# Substitutions in an antibody Fv directed at ferrous iron transport protein A

The starting design is an antibody Fv modelled against ferrous iron transport protein A from the Terrabacteria group. Its CDR-H2 lies against a target helix and nearby loops, while CDR-H3 and CDR-L1 cover the adjoining strands.

Target sequence: MTPGAEGASCVPPRPLSGLPAGRRGVIARIPLEDPAMAAELAALRLLPGEPVEVIEVMPLGGPVLVQTAGGVYALGRRLAGRIEVRGDP

Starting design: VH: EVQLVQSGAEVKKPGESLKISCQAFGYDFTEHLIEWIRQMPGQGLEWIGLILPGVNVANYNENFKGQATLSADKSSSTAYLQWSSLKASDTAMYFCARESNDPELFNALAYWGQGTMVTVSS VL: DVVMTQTPLSLPVTPGEPASISCTSGQSLLFSGGINFLHWYLQKPGQSPKLLIYKASNRFSGVPDRFSGSGSGTDFTLKISRVEAEDVGVYFCSQTRRRPFTFGQGTKLEIK

Here is the predicted structure of the unmutated complex.
């Protein structure tokens, strides 16, 4: 990071599916290779710069329940694994 | 350096269409949203919508659905705002803008184009 | 839509004196962890808006320390400790808590 330049986080992003319950983060990246998936994520307010909080991680490969600015959603692990977040430690 | 360069001012008549461009420099165009905002004379700022340039997917303010169309061309690193059937009330300065490099600024808009003045008069 | 209301709308100030601008949102802008989705911009005459303050109280890179922001929830304040001639322009608060993003009406700061 150059002094005086716009600040940027040095903590690398990690998958949303890898965050434990109660953890908060900011979406850094979403999957861009699938336009239908990107459109669905945009409709859910799951866009870069948006805050998220993991409420619950369902067992046995079940969904991840997340709080977003647009509401609370259940995301399948595969989709949650493709959303990158930069979070509080 | 991140820079957004917009097309020049336009004078239009009611009923005509508009297409203005916003060319991005200094970063990977596909990795950041482009937001569009307008400023009507003597009034505040209105958010029009956003484009995800990597997948050419747009999301709109409900007030502008059916009027505004947002698109992006990855090969030229250029985002576009189109308006169909302009009215005199669409006279405004139109801006493209991009969020900070750091998503922890929560979509604060760190980079703005210079603006495109569009005048709609009979 | 989240309504953003600024006061005053016109702010004549003598150089070297402090200035204060209020911004009130119709809904809380507070999110988990004490984060407020409230930002301040300055639009100097003939220019695009420039980011001054993000997340209510953080100065953006290159912004002088005479600018400070405070507040939480629905009530926010931008302060300039000593107004300089280069501070002339229109100040906007803006929320990014919910789309559509919305802006205050603007406060025109002028040297009197």
């Amino acid at each position: 990071m150059t002094p005086g330049a716009e600040g940027a986080s040095c903590v690398p992003p990690r998958p949303l599916s890898g965050l434990p319950a109660g953890r908060r983060g900011v979406i850094a990246r979403i999957p861009l290779e699938d336009p239908a998936m990107a459109a669905e994520l945009a409709a859910l307010r799951l866009l870069p710069g948006e805050p998220v909080e993991v409420i619950e991680v369902m067992p046995l490969g079940g969904p991840v329940l997340v709080q977003t600015a647009g509401g609370v959603y259940a995301l399948g692990r595969r989709l949650a694994g493709r959303i990158e977040v930069r979070g509080d430690p | 350096e991140v820079q957004l360069v917009q097309s020049g001012a336009e004078v239009k008549k009611p009923g005509e269409s508009l297409k203005i461009s916003c060319q991005a420099f200094g970063y990977d165009f596909t990795e950041h949203l482009i937001e569009w905002i307008r400023q009507m004379p003597g009034q505040g700022l209105e958010w029009i919508g956003l484009i995800l340039p990597g997948v050419n997917v747009a999301n709109y303010n409900e007030n502008f659905k059916g009027q505004a169309t947002l698109s992006a061309d990855k090969s030229s690193s250029t985002a576009y705002l189109q308006w169909s059937s302009l009215k005199a009330s669409d006279t405004a300065m139109y801006f493209c803008a991009r969020e900070s490099n750091d998503p922890e600024l929560f979509n604060a808009l760190a980079y703005w184009g210079q603006g495109t003045m569009v005048t709609v008069s009979s | 839509d989240v309504v953003m209301t600024q006061t005053p709308l016109s702010l004549p100030v003598t150089p070297g004196e402090p200035a204060s601008i209020s911004c009130t949102s119709g809904q809380s802008l507070l999110f988990s962890g004490g984060i407020n989705f409230l930002h301040w911009y300055l639009q100097k005459p003939g220019q695009s808006p420039k980011l001054l303050i993000y997340k209510a109280s953080n100065r953006f890179s290159g912004v002088p320390d005479r600018f400070s922001g405070s507040g939480s929830g629905t009530d926010f304040t931008l302060k300039i400790s000593r107004v300089e001639a280069e501070d002339v322009g229109v100040y906007f608060c803006s929320q990014t808590r919910r789309r559509p993003f919305t802006f205050g009406q603007g406060t025109k700061l002028e040297i009197k």

Numbering runs sequentially along each chain rather than following an antibody scheme. Binder residues are marked heavy or light, and all others belong to the target.

Heavy L50 and L52 rest on target L47, and heavy V57 meets A39 in the helix. Heavy F106 covers target V26, light F31 and F37 share target P51, and light R99 forms a salt bridge with target E50. Every structure and binding outcome here comes from computation, not experiment.

## Heavy L33->Y and heavy N107->R

This pair is computed to be unfavorable. Originally, heavy L33 in CDR-H1 grazes target P48, and heavy N107 in CDR-H3 hydrogen-bonds to that proline's backbone. Larger side chains may crowd this loop, but the variant has no reliable pose to confirm it.

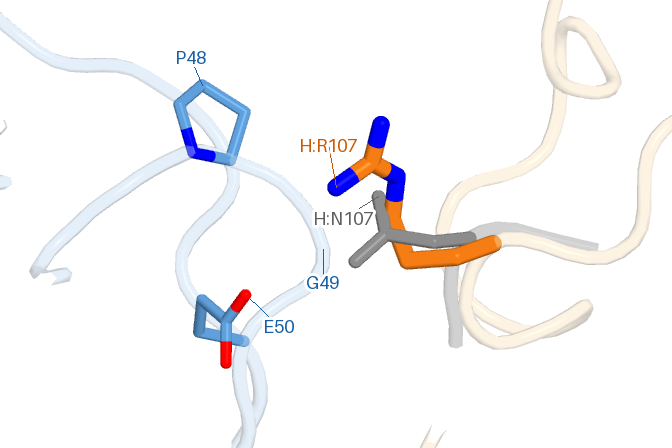
Heavy N107->R beside target P48, G49 and E50, with the old side chain gray, the new one orange and target residues blue. Here and below, any dashes link polar atoms that lie close in one sampled model; the discussion ignores those that don't recur across predictions.

## Heavy L52->E and light F31->G

Together these substitutions are computed to be strongly unfavorable. Glutamate puts a charge where leucine meets the nonpolar target L47, and glycine removes the ring lying against P51. Lost hydrophobic packing is a plausible cause, although the variant's placement is uncertain.

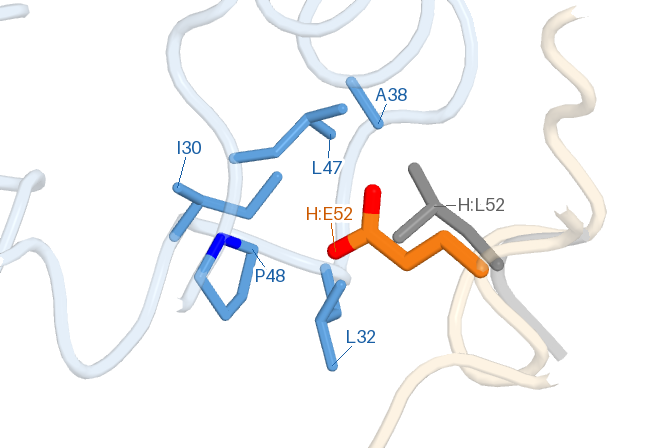
Heavy L52->E, overlaid on the earlier pose, near target I30, L32, L47 and P48.

## Heavy V57->T and light F60->Y

The computed effect is strongly unfavorable. Threonine introduces a hydroxyl where valine touches target A39, which may suit that nonpolar helix face poorly. Light F60, in CDR-L2, has no stable target contact to lose. Without a dependable pose, the cause remains open.

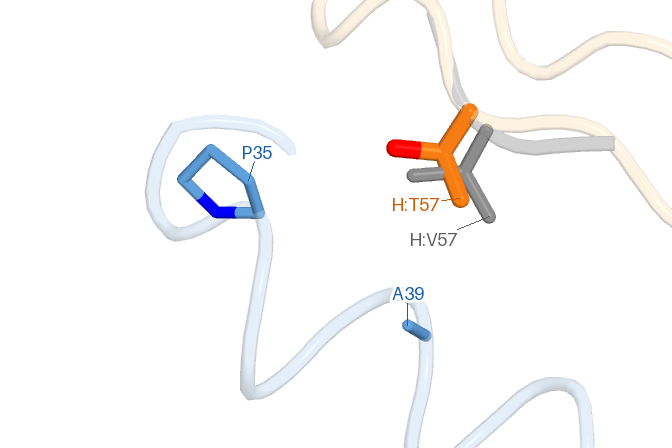
Heavy V57->T near target P35 and A39.

## Heavy L33->I, heavy N101->D and heavy Y111->W

This variant is computed to be unfavorable. Heavy L33 only brushes target P48, and neither CDR-H3 position touches the target consistently. These sparse contacts do not explain the result, and the new pose is unresolved.

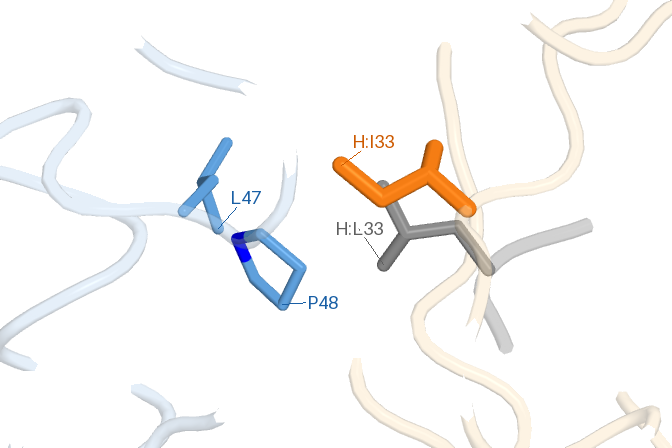
Heavy L33->I beside target L47 and P48.

## Heavy V57->F and light F37->L

The combination is computed to be strongly favorable and becomes the current lead. Where valine reaches only target A39, heavy F57 spans A38, A39 and A42. Small alanine side chains leave room for a ring to lie along the helix. Light L37 keeps the contact with target P51 using less bulk.

The Fv also shifts. Heavy L52 moves from target L47 to I30, heavy L33 takes up L47, and heavy E31 reaches R29, while heavy N107 loses its hydrogen bond to P48. Broader helix coverage is a likely contributor, though neither substitution is tested alone.

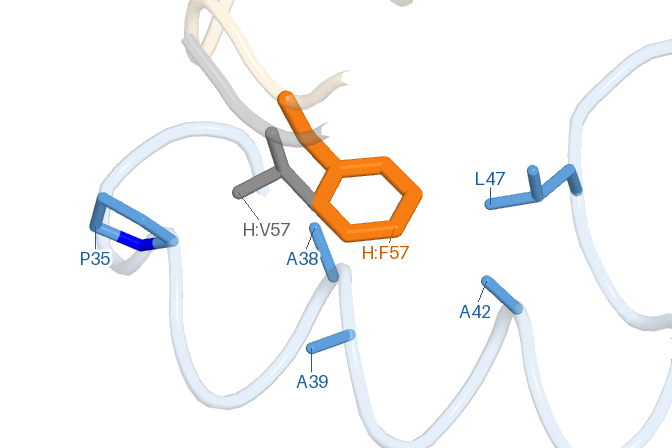
Heavy V57->F with target A38, A39 and A42.

## Light G33->A and light L37->Y

These CDR-L1 substitutions are computed to be strongly unfavorable. In the current lead, light G33 skims target R24 and light L37 rests on P51. Alanine may restrict the loop's backbone, or tyrosine may be too bulky, but no trustworthy pose distinguishes these possibilities.

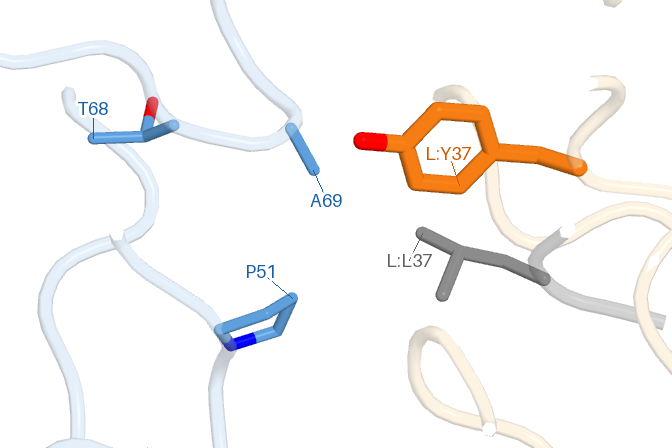
Light L37->Y near target P51, T68 and A69.

## Heavy F106->W and light F31->I

This pair is computed to be roughly neutral and is not retained. In a shifted pose, light I31 keeps only target Q67 from a patch that includes P51, V52, T68 and A69. Heavy W106 leaves V26 and covers P51, Q67, T68 and A69, while heavy E31 gains a salt bridge to target R86. The gains may offset the surface that isoleucine gives up.

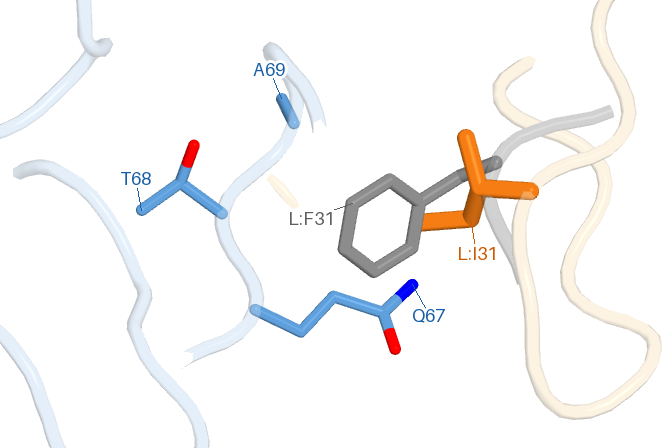
Light F31->I beside target Q67, T68 and A69, with the earlier binder overlaid on the new pose.

## Heavy G54->L and heavy F106->I

Here the computed outcome is strongly unfavorable. Heavy L54 packs against target L32, which glycine hardly reaches, but heavy I106 loses V26 and keeps only P51. Heavy E31 and L33 also lose their packing on target R29 and L47, respectively, suggesting that the disturbance spreads to CDR-H1.

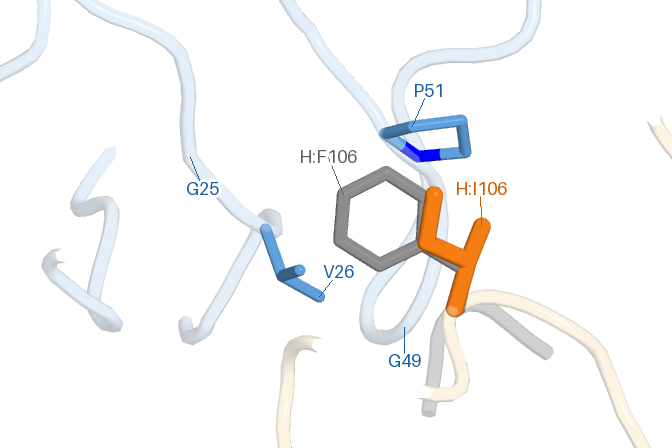
Heavy F106->I with target V26, G49 and P51.

## Heavy P103->L and light R99->S

This variant is also computed to be strongly unfavorable. In the current lead, heavy P103 fits against target V26, R86 and G87, while light R99 bonds to the A42 backbone and pairs with E50. Leucine lacks proline's backbone constraint, and serine cannot form the salt bridge. Either could matter, but the new contacts cannot be assigned reliably.

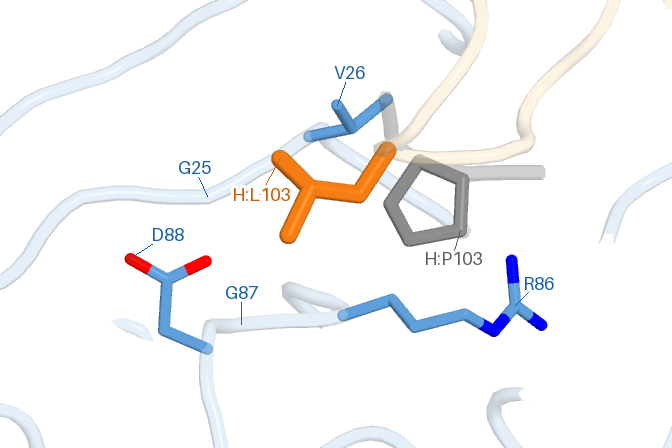
Heavy P103->L near target V26, R86 and G87.

## Heavy F106->M and light R97->K

Computed to be favorable, this pair joins the current lead. Flexible, unbranched heavy M106 holds target P51 but releases V26. Light K97, in CDR-L3, keeps its backbone hydrogen bond to target R45 and its packing on A69, but loses the bond to A69's backbone.

Heavy N107 trades target G49 and E50 for P51, and heavy E104 no longer sits near the like-charged target D88. Reduced repulsion may help, but the contacts explain the gain only partly.

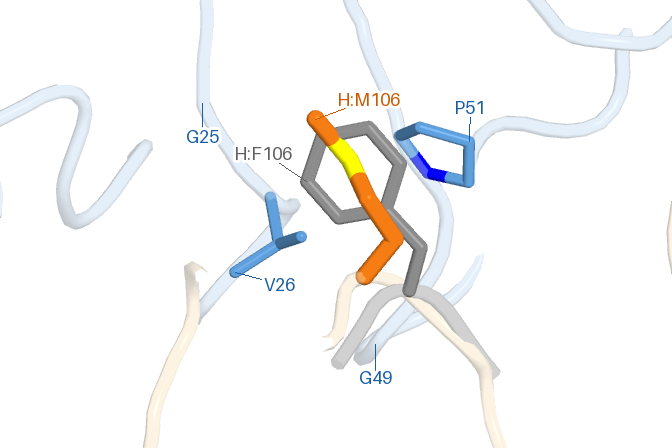
Heavy F106->M with target V26, G49 and P51.

## Heavy H32->R, heavy P103->I and light K97->R

The three together are computed to be unfavorable. Heavy I103 retains target V26 but loses R86 and G87, and heavy position 32 makes no lasting contact before or after. Light R97 regains the bond to the target A69 backbone, which apparently does not make up for the other changes.

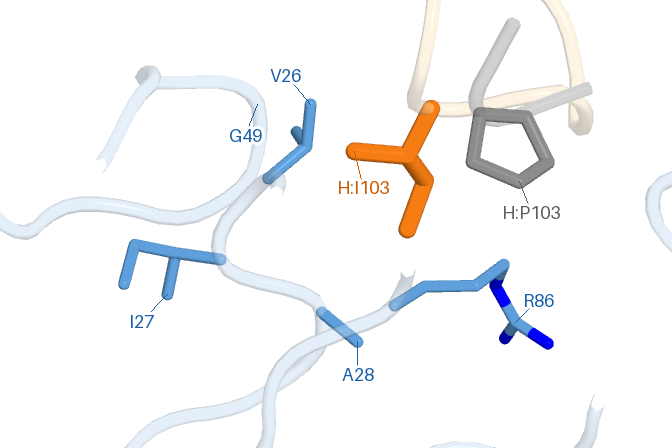
Heavy P103->I near target V26, A28 and R86, with the earlier binder overlaid on the new pose.

## Heavy F57->V, heavy M106->N and heavy N107->R

This set is computed to be unfavorable. Valine withdraws from target A38 and A42, keeping only A39. Both CDR-H3 residues leave target P51 for G49, where heavy N106 bonds to the backbone and heavy R107 packs. The lost nonpolar coverage probably outweighs a new salt bridge between heavy D102 and target R86.

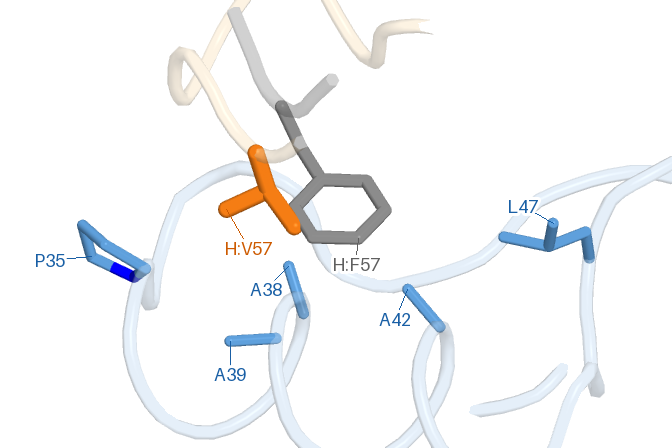
Heavy F57->V with target A38, A39 and A42.

## Heavy L33->I and light L37->W

The result is computed to be strongly unfavorable. In the current lead, heavy L33 rests on target L47, and light L37 lightly touches P51 and A69. Branching nearer the backbone, or the much larger indole ring, may disturb this fit, though the variant cannot be placed with confidence.

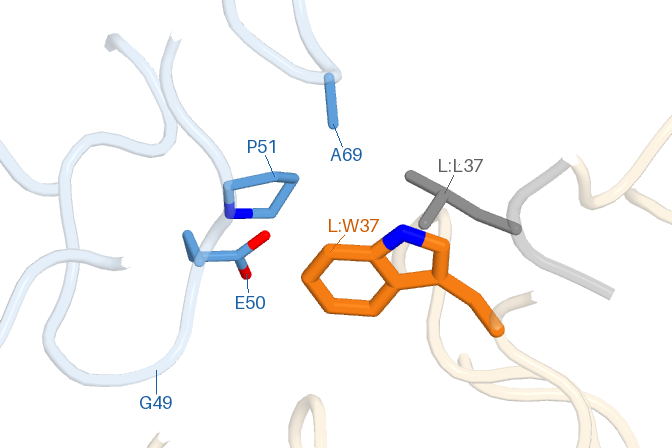
Light L37->W near target E50, P51 and A69.

## Heavy L50->F, heavy N107->D and heavy A110->I

This variant is computed to be favorable, and all three substitutions are carried forward. Heavy F50 presents a larger nonpolar face to target L47. Heavy D107 gives up firm packing on P51 and only grazes it, R45 and G49, while heavy M106 now reaches V26. Heavy I110, like the alanine before it, has no persistent target contact. Fuller packing on L47 or a negative charge near R45 could contribute, but neither is isolated.

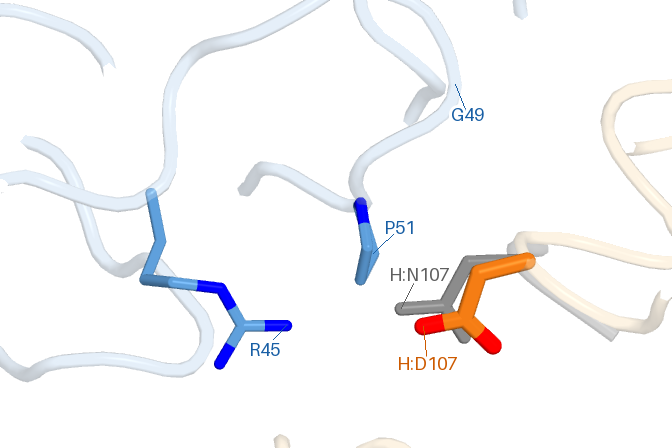
Heavy N107->D near target R45, G49 and P51.

## Heavy H32->R, heavy P103->I and light K97->R on the updated lead

In this background the trio is computed to be strongly unfavorable. Heavy I103 touches target G25 in place of V26, R86 and G87. Heavy R32 bonds to the target A28 backbone but brings positive charge near R86. Light R97 makes the same contacts that lysine now does, so the heavy-chain substitutions seem the likelier cause.

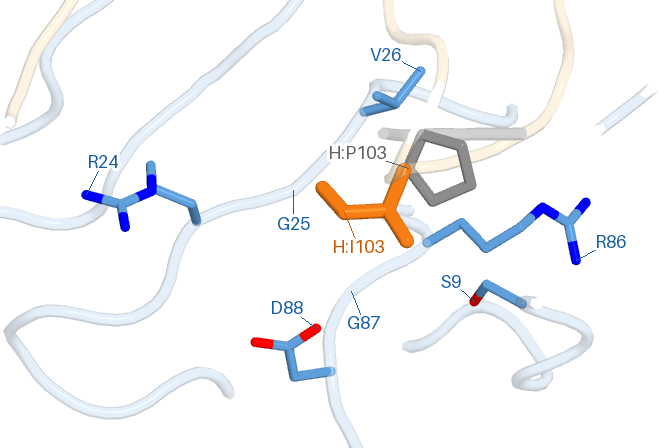
Heavy P103->I with target G25, V26, R86 and G87.

## Heavy D107->N and light R99->L

The pair is computed to be strongly unfavorable, despite added local contacts. Heavy N107 bonds to target E50 and packs against P51. Light L99 replaces a like-charge approach to target R45 with packing on R45, A69 and G70 and a backbone bond to A69.

However, the Fv moves, breaking the salt bridge from heavy E31 to target R29 and pulling heavy L52 off I30 and P48. These distant losses may dominate.

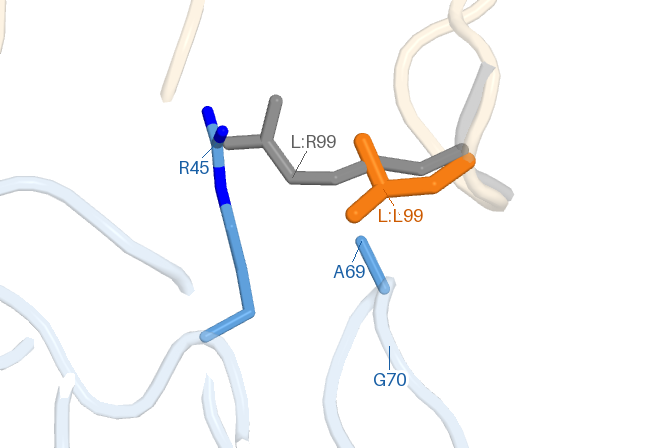
Light R99->L beside target R45, A69 and G70, with the earlier binder overlaid on the new pose.

## Heavy P103->I, light I35->D and light K97->R

The computed effect is strongly unfavorable. Heavy I103 covers target G25 and V26 but loses R86 and G87. Light D35, in CDR-L1, exchanges packing on target R24 for a salt bridge, and light R97 keeps only the bond to A69. Light L37 also leaves target P51, and heavy D107 approaches the like-charged E50. The new ion pair seems insufficient to cover these costs.

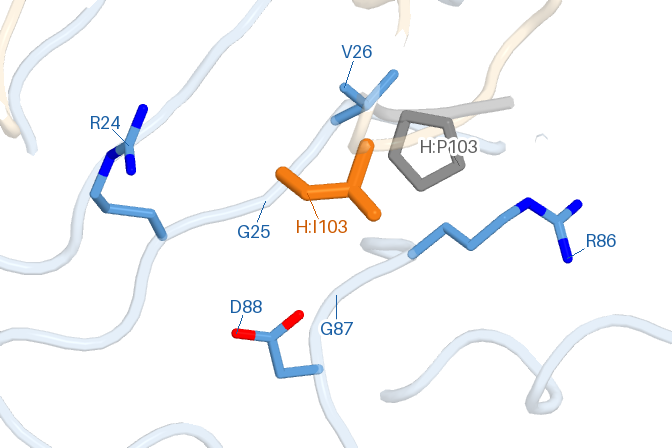
Heavy P103->I near target G25, V26, R86 and G87.

## The final design and what the target favors

The best design carries heavy L50->F, V57->F, F106->M, N107->D and A110->I, with light F37->L and R97->K. It is computed to be strongly favorable relative to the start, and its interface is predicted with confidence.

Final design: VH: EVQLVQSGAEVKKPGESLKISCQAFGYDFTEHLIEWIRQMPGQGLEWIGFILPGVNFANYNENFKGQATLSADKSSSTAYLQWSSLKASDTAMYFCARESNDPELMDALIYWGQGTMVTVSS VL: DVVMTQTPLSLPVTPGEPASISCTSGQSLLFSGGINLLHWYLQKPGQSPKLLIYKASNRFSGVPDRFSGSGSGTDFTLKISRVEAEDVGVYFCSQTKRRPFTFGQGTKLEIK

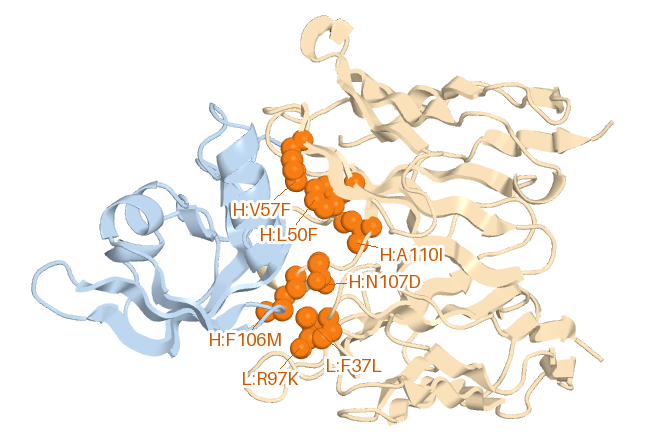
The final complex, with the target pale blue, the binder pale orange and side chains that differ from the start as orange spheres.

The predictions favor broad nonpolar coverage, although every preference is inferred from combined substitutions. An aromatic ring at heavy 57 suits the target's alanine-rich helix face, heavy L33 and F50 cover target L47, and heavy L52 spans I30 and P48. In CDR-H3, proline is preferred at heavy 103 against target V26, R86 and G87, as is methionine at heavy 106 between V26 and P51.

Light F31 covers the patch from target P51 to A69, with a moderately sized leucine at light 37 alongside. Polar support comes from heavy E31 pairing with target R29, light S32 bonding to E53, and the CDR-L3 backbone bonding to R45.

The predictions argue against polar replacements at heavy 52 or 57, arginine at heavy 107, large aromatics at light 37, and replacing heavy L33, heavy P103 or light R99. They also suggest that a new hydrogen bond or salt bridge seldom repays the loss of established packing.